# Side-chain replacements in a nanobody against a PIN domain protein

The target is a PIN domain-containing protein from Candidatus Thermoplasmatota.

Target sequence: MRAVILDTNALMMPYQFGINIERELSRLLGVCRIIVPTAVVEEVEKLSQQDGEVGRAATLGLSIIKKRGFRLMECAHKGDDGVIEAALKVDGAIVTNDKELKQKAKELELSVIYLRGGNRLEMEEELL

Starting nanobody, numbered sequentially along the chain: EVQLVESGGGLVQPGGSLRLSCAASGFTSSNYIDHWVRQAPGKGLEWIGRILSSGKARYAPSLKSLVTISRDNSKNTLYLQMNSLRAEDTATYYCVRTDLQPPDGFEDHWGQGTTVTVSS

Structure prediction before any mutation:
Amino acid sequence: MRAVILDTNALMMPYQFGINIERELSRLLGVCRIIVPTAVVEEVEKLSQQDGEVGRAATLGLSIIKKRGFRLMECAHKGDDGVIEAALKVDGAIVTNDKELKQKAKELELSVIYLRGGNRLEMEEELL
Amino acid sequence: EVQLVESGGGLVQPGGSLRLSCAASGFTSSNYIDHWVRQAPGKGLEWIGRILSSGKARYAPSLKSLVTISRDNSKNTLYLQMNSLRAEDTATYYCVRTDLQPPDGFEDHWGQGTTVTVSS
Repeated sequence: MRAVILDTNALMMPYQFGINIERELSRLLGVCRIIVPTAVVEEVEKLSQQDGEVGRAATLGLSIIKKRGFRLMECAHKGDDGVIEAALKVDGAIVTNDKELKQKAKELELSVIYLRGGNRLEMEEELL
Repeated sequence: EVQLVESGGGLVQPGGSLRLSCAASGFTSSNYIDHWVRQAPGKGLEWIGRILSSGKARYAPSLKSLVTISRDNSKNTLYLQMNSLRAEDTATYYCVRTDLQPPDGFEDHWGQGTTVTVSS
């Protein structure tokens, strides 16, 4: 069973692109465990206080975490480094479209899952 | 009953080397990841690195050239080799097993820690 780590970018995707993240992850990996670092939850909470589309996207992301019961993980680091820390802890793939985070993950031989074409998640394995 | 027991801590001079051990017992899951973490006096936890059950290891970038994590599966024992020790490496060192068997996430098991003091 693979673990996946959601960054802030990934939690915004359901609103921004109308995708079902769980359905897409199930298609890619089968049964997997979905983990959100607490620093990412904090960032999404801050974004949810904004007006407009960003606030709505973040509010939906928080609702999905609660309704689907995604596992939270407390990490020592914040931001991208917190996502990396979580991925290393559970050998998880990182769900993100952030180019900088993809680069960091690649340097540590961590797998990345990203949104392609605005409608499908794809996986880039780094074990090659 | 699961148990992790660290050993090998003690006093070491700057520039020295030390190998810590972590003996695991009572675990039935084969789906886990082992970590070394440390806590310097008055500081938070610092992740050092991890090793998969397959033996593949990864390290914190700042420590990558200074440490090596290995495991002897026949003894169910995890090792941390530390080289070129400095005063800032003074800490309590813990081994942690993250059990990935739970279907809803993961479960951490911690050892009691072993203390390393780097002092002249």

All structures and binding effects described here are computed, and none has been measured.

1. Should the binder carry G105E, its affinity for the target is predicted to fall. In the starting design, G105 in the binder's CDR3 loop makes a backbone hydrogen bond to target R33. Glutamate might seem a good partner for arginine, but the variant cannot be placed reliably on the target. The loop may need glycine's small size or backbone freedom.

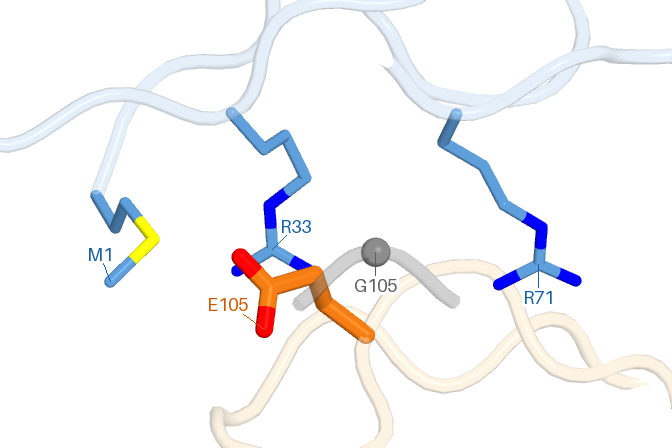
G105E overlaid on the earlier pose, with the old residue gray, the new one orange, and target M1, R33 and R71 blue. Throughout, dashed lines are the polar contacts of just the one model drawn; only those that persist from model to model count as bonds in the text.

2. Once D108K is introduced, the binder is expected to hold the target more loosely. Binder D108, in CDR3, forms a salt bridge with target K89. Lysine would put two positive charges together, which may explain why no dependable binding arrangement emerges.

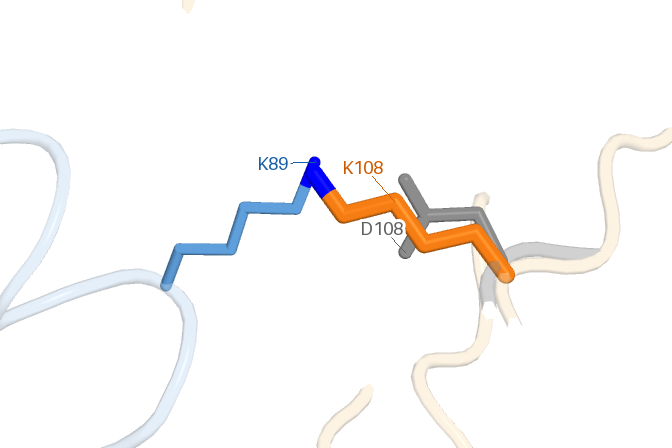
D108K overlaid on the earlier pose beside target K89.

3. There is reason to expect that F106L weakens binding. This CDR3 phenylalanine rests against target I35, R71, M73 and V90, and its backbone hydrogen-bonds to R71. The variant's position is uncertain, but leucine, though also hydrophobic, probably covers this largely nonpolar patch less well.

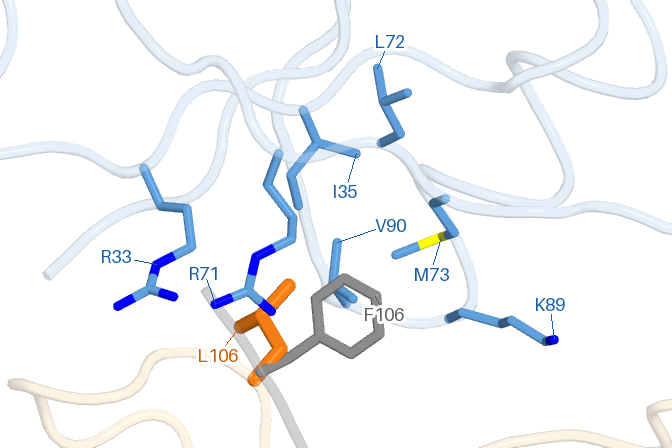
F106L among target residues including I35, R71, M73 and V90.

4. Should the binder carry R50E/D108K, its predicted affinity drops. Binder R50, in CDR2, pairs with target D91, lies against L88 and hydrogen-bonds to the L88 backbone. Both replacements reverse a charge in a salt bridge, and the complex is poorly defined. D108K is already harmful alone, so the share of R50E is unknown.

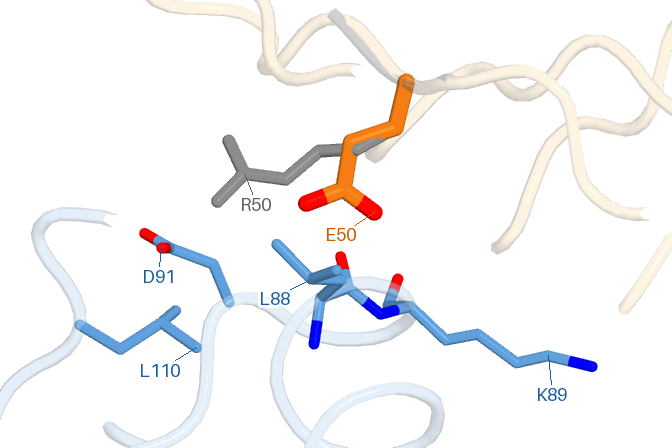
R50E overlaid on the earlier pose near target L88, K89, D91 and L110.

5. With L52K/R58Y in CDR2, the binder is predicted to bind about as before. K52 adds a salt bridge to target D91. Y58 still touches target E109 but gives up arginine's salt bridge to it, along with the L88 contact and the hydrogen bond to the L108 backbone. Elsewhere, framework residues W47, P61 and K64 gain contacts while binder R50 and F106 lose hydrogen bonds. Gains and losses seem to cancel, and the start remains the best design so far.

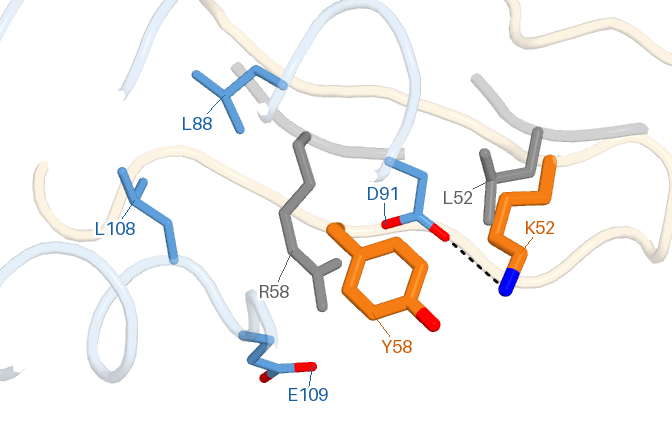
L52K/R58Y with target L88, D91, L108 and E109.

6. There is reason to expect weaker binding from P102D/P103V/G105Y. In the starting CDR3, P102 and G105 make backbone hydrogen bonds to target R33, while P103 only grazes target M1. Replacing two rigid prolines and a glycine could reshape the loop, though the variant has no trustworthy placement to confirm this.

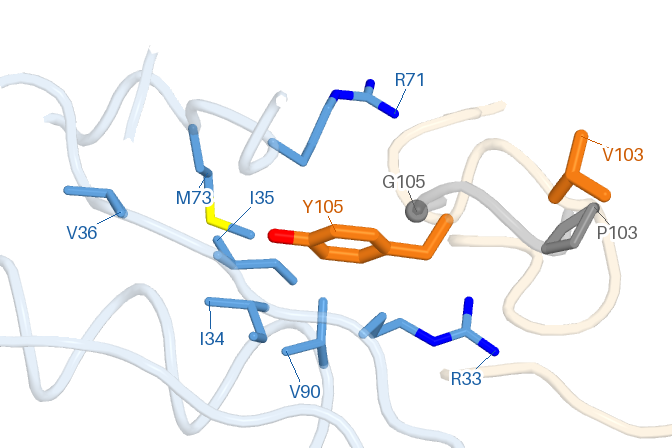
P103V/G105Y overlaid on the earlier pose near target R33, I35, R71 and M73.

7. Should the binder carry S54D/G105D, its affinity is expected to decline. S54, in CDR2, has no lasting contact to lose, whereas G105 bonds to target R33. Suspicion therefore falls on losing glycine, but the replacements are not separated and the new contacts are uncertain.

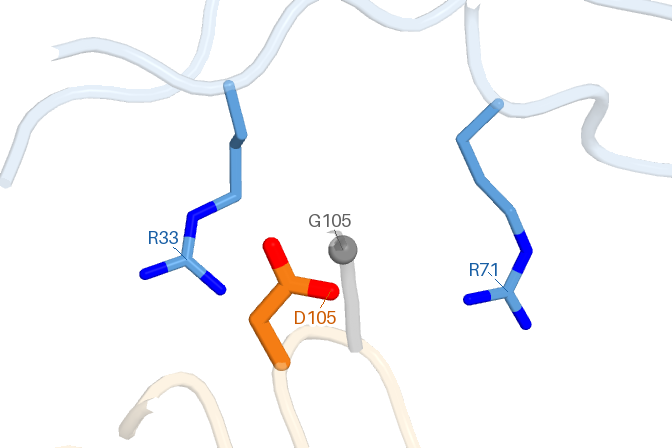
G105D overlaid on the earlier pose beside target R33 and R71.

8. Once L52H/G105Q is in place, the modelled binding is looser. The replacements affect binder L52, which leans on target D91, and the glycine that bonds to target R33. No clear pose results. Glutamine is neutral, which suggests that the difficulty at position 105 goes beyond negative charge.

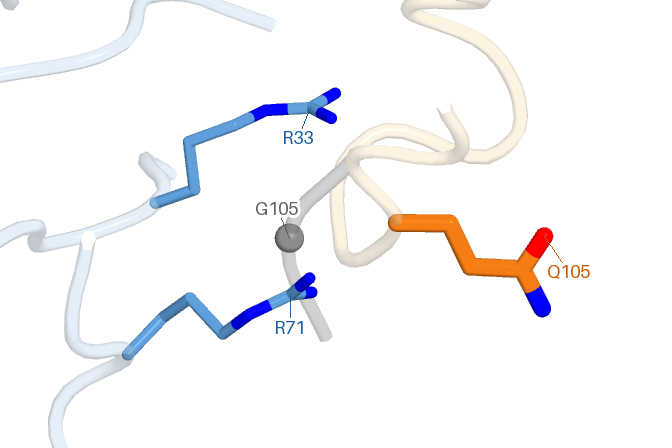
G105Q overlaid on the earlier pose beside target R33 and R71.

9. There is reason to expect that R58K/T98V makes binding much stronger. In CDR3, T98 only brushes target K89 and V90, whereas V98 packs against K89. Valine swaps threonine's hydroxyl for a methyl group, which may suit the hydrocarbon stem of lysine. In CDR2, K58 hydrogen-bonds to the target E109 backbone in place of arginine's broader contacts with L88, L108 and E109, and binder R50 loses its bond to the L88 backbone. These contacts do not fully explain so large a gain, and neither replacement can claim it alone. This variant becomes the best design so far.

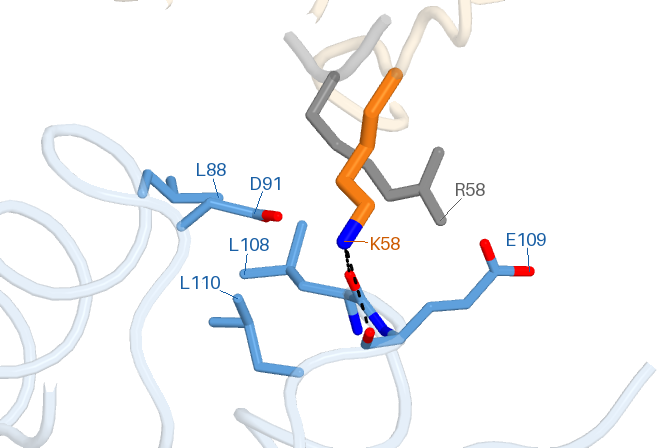
R58K with target L88, D91, L108, E109 and L110.

10. Should the binder also carry Q101F/P103D/D104G, its predicted affinity rises. The old CDR3 residues touch the target lightly at most. Now F101 and G104 make backbone hydrogen bonds to target R33, and D103 makes both a backbone hydrogen bond and a salt bridge to target R71. Binder L100 loses its bond to R33, and both L100 and F106 lose contact with target V90. Moving the acid one place and adding a glycine may fit the loop better to the two arginines. All three replacements are carried forward.

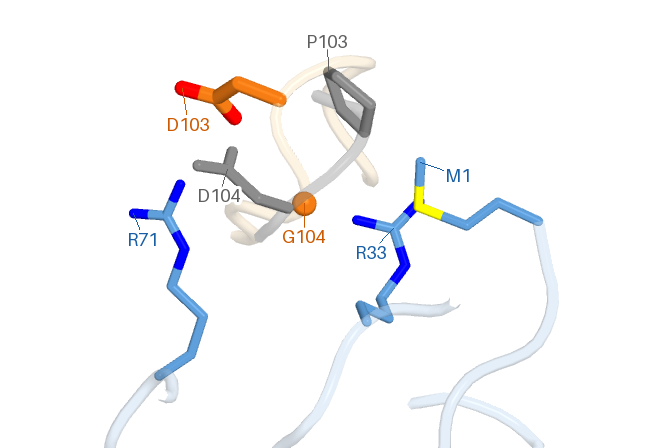
P103D/D104G with target M1, R33 and R71.

11. Once K58L/G105E is added, the binder is predicted to bind more loosely than the best design so far. L58 lies against target L108 and E109 but cannot make lysine's hydrogen bond, and binder K64 loses its salt bridge to E109. E105 gains a salt bridge to target R71, yet binder positions 101 and 105 both lose their backbone bonds to R33. The new charge pair and some added packing apparently do not cover these losses.

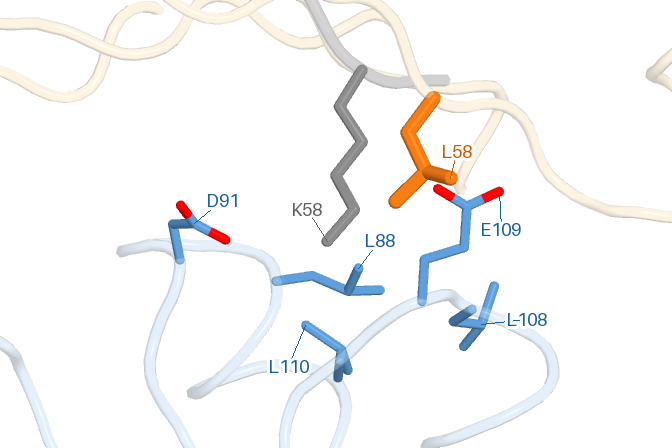
K58L with target L88, D91, L108, E109 and L110.

12. There is reason to expect that R50T leaves binding about the same. Threonine gives up the salt bridge to target D91 and scarcely reaches L88, while binder L100 regains contact with target V90. That salt bridge seems dispensable in this setting, but the replacement is not kept.

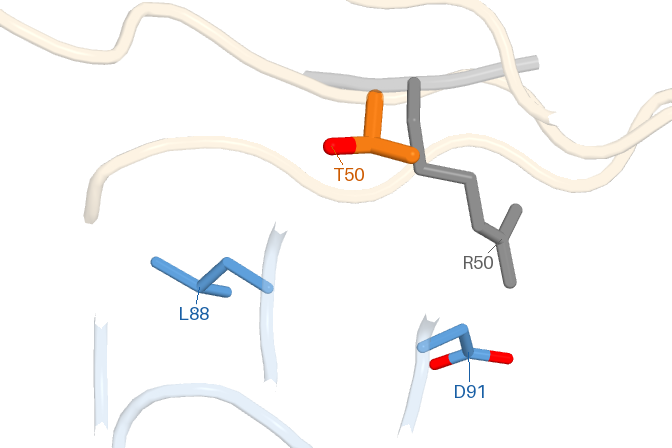
R50T beside target L88 and D91.

13. Should the binder carry L52H/D103Q/F106W, its computed affinity falls sharply. H52 loses leucine's faint contact with target D91. Q103 trades the salt bridge and hydrogen bond to target R71 for a backbone bond to R33, while binder L100 and F101 lose their R33 contacts. W106 still covers target I35, R71 and M73 and also reaches V90. The lost charge pair or the bulkier ring could be responsible.

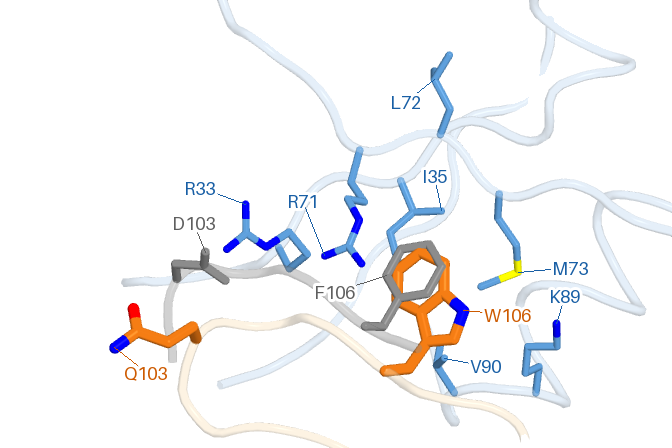
D103Q/F106W among target residues including R33, I35, R71, M73 and V90.

14. Once V98E/P102F/D103W is introduced, the binder is expected to bind far more loosely. V98 ordinarily packs on target K89, P102 skims M1, and D103 pairs with R71. The variant has no reliable pose, so nothing shows that E98 reaches the charge of K89. Losing both the nonpolar contact and the R71 salt bridge is a plausible cause.

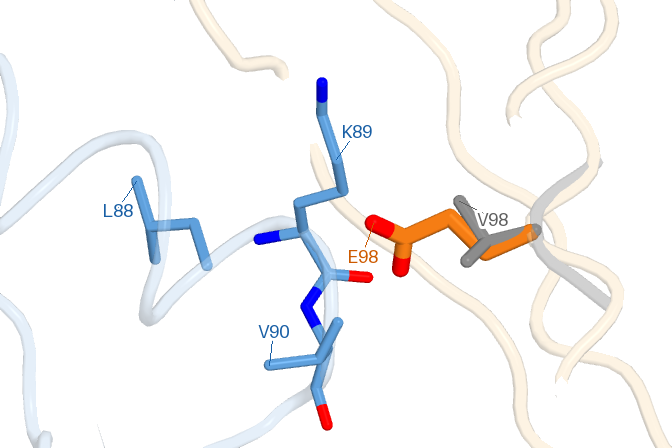
V98E overlaid on the earlier pose near target L88, K89 and V90.

15. There is reason to expect that N31D strengthens binding. N31, in CDR1, makes only glancing contact with target R33, whereas the similarly sized aspartate forms a salt bridge with it. As the only replacement, N31D earns the credit, probably through its added charge. It joins the best design so far.

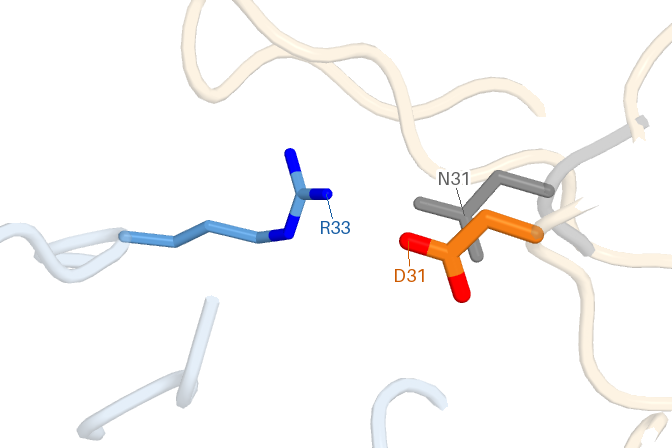
N31D beside target R33.

16. Should the binder carry D108Y, its predicted affinity falls steeply. Bulky, neutral tyrosine cannot keep the salt bridge to target K89, and the binder no longer settles into a clear position. Together with D108K, this points to a need for an acid here.

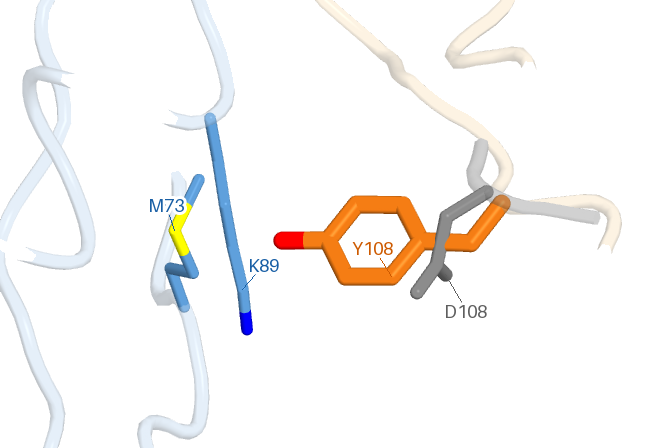
D108Y with target M73 and K89.

17. With S54D/F101L/D108T in place, the binder is modelled to bind more loosely. Binder position 54 still makes no steady contact, and L101 keeps the backbone bond to target R33. T108, however, hardly reaches target K89. The missing salt bridge is the likeliest cause, although this variant does not isolate it, and none of the three is kept.

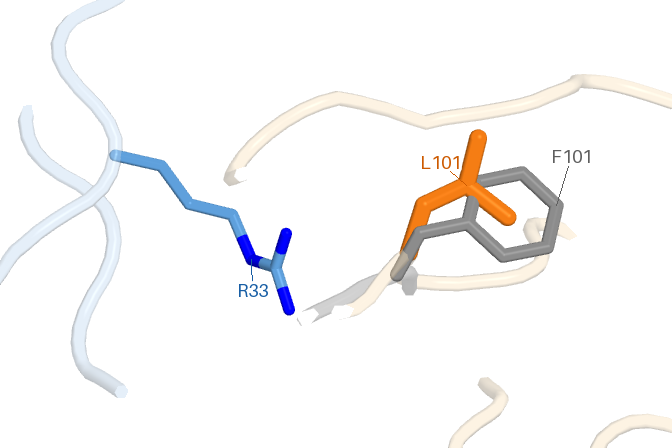
F101L beside target R33.

The best design overall is variant 15, which carries N31D/R58K/T98V/Q101F/P103D/D104G. It is predicted to bind far better than the start, with a confidently modelled interface.

Final sequence: EVQLVESGGGLVQPGGSLRLSCAASGFTSSDYIDHWVRQAPGKGLEWIGRILSSGKAKYAPSLKSLVTISRDNSKNTLYLQMNSLRAEDTATYYCVRVDLFPDGGFEDHWGQGTTVTVSS

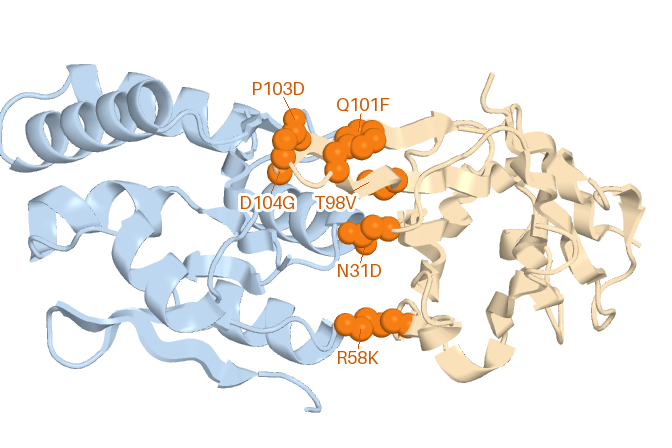
The whole final complex, with the target pale blue, the binder pale orange and the side chains that differ from the start as orange spheres.

The predictions favor a binder that meets the target's basic residues with short acids: D31 for target R33, D103 for R71 and D108 for K89. They also favor a CDR3 whose backbone bonds to R33 through F101, G104 and G105. Nonpolar packing comes from binder F106 on target I35 and M73, V98 on K89, I33 and L100 on V90, and W47 on L88, while binder H35 hydrogen-bonds to the K89 backbone. Near the target's acidic D91 and E109, the favored design offers positive K58, K64 and R50, though R50 can give way to threonine.

The predictions argue against replacing G105, shrinking F106 to leucine or removing the acid at 108. Variants that give up D103 also fare badly, though always alongside other replacements. An added salt bridge appears most useful when it leaves the existing backbone hydrogen bonds intact.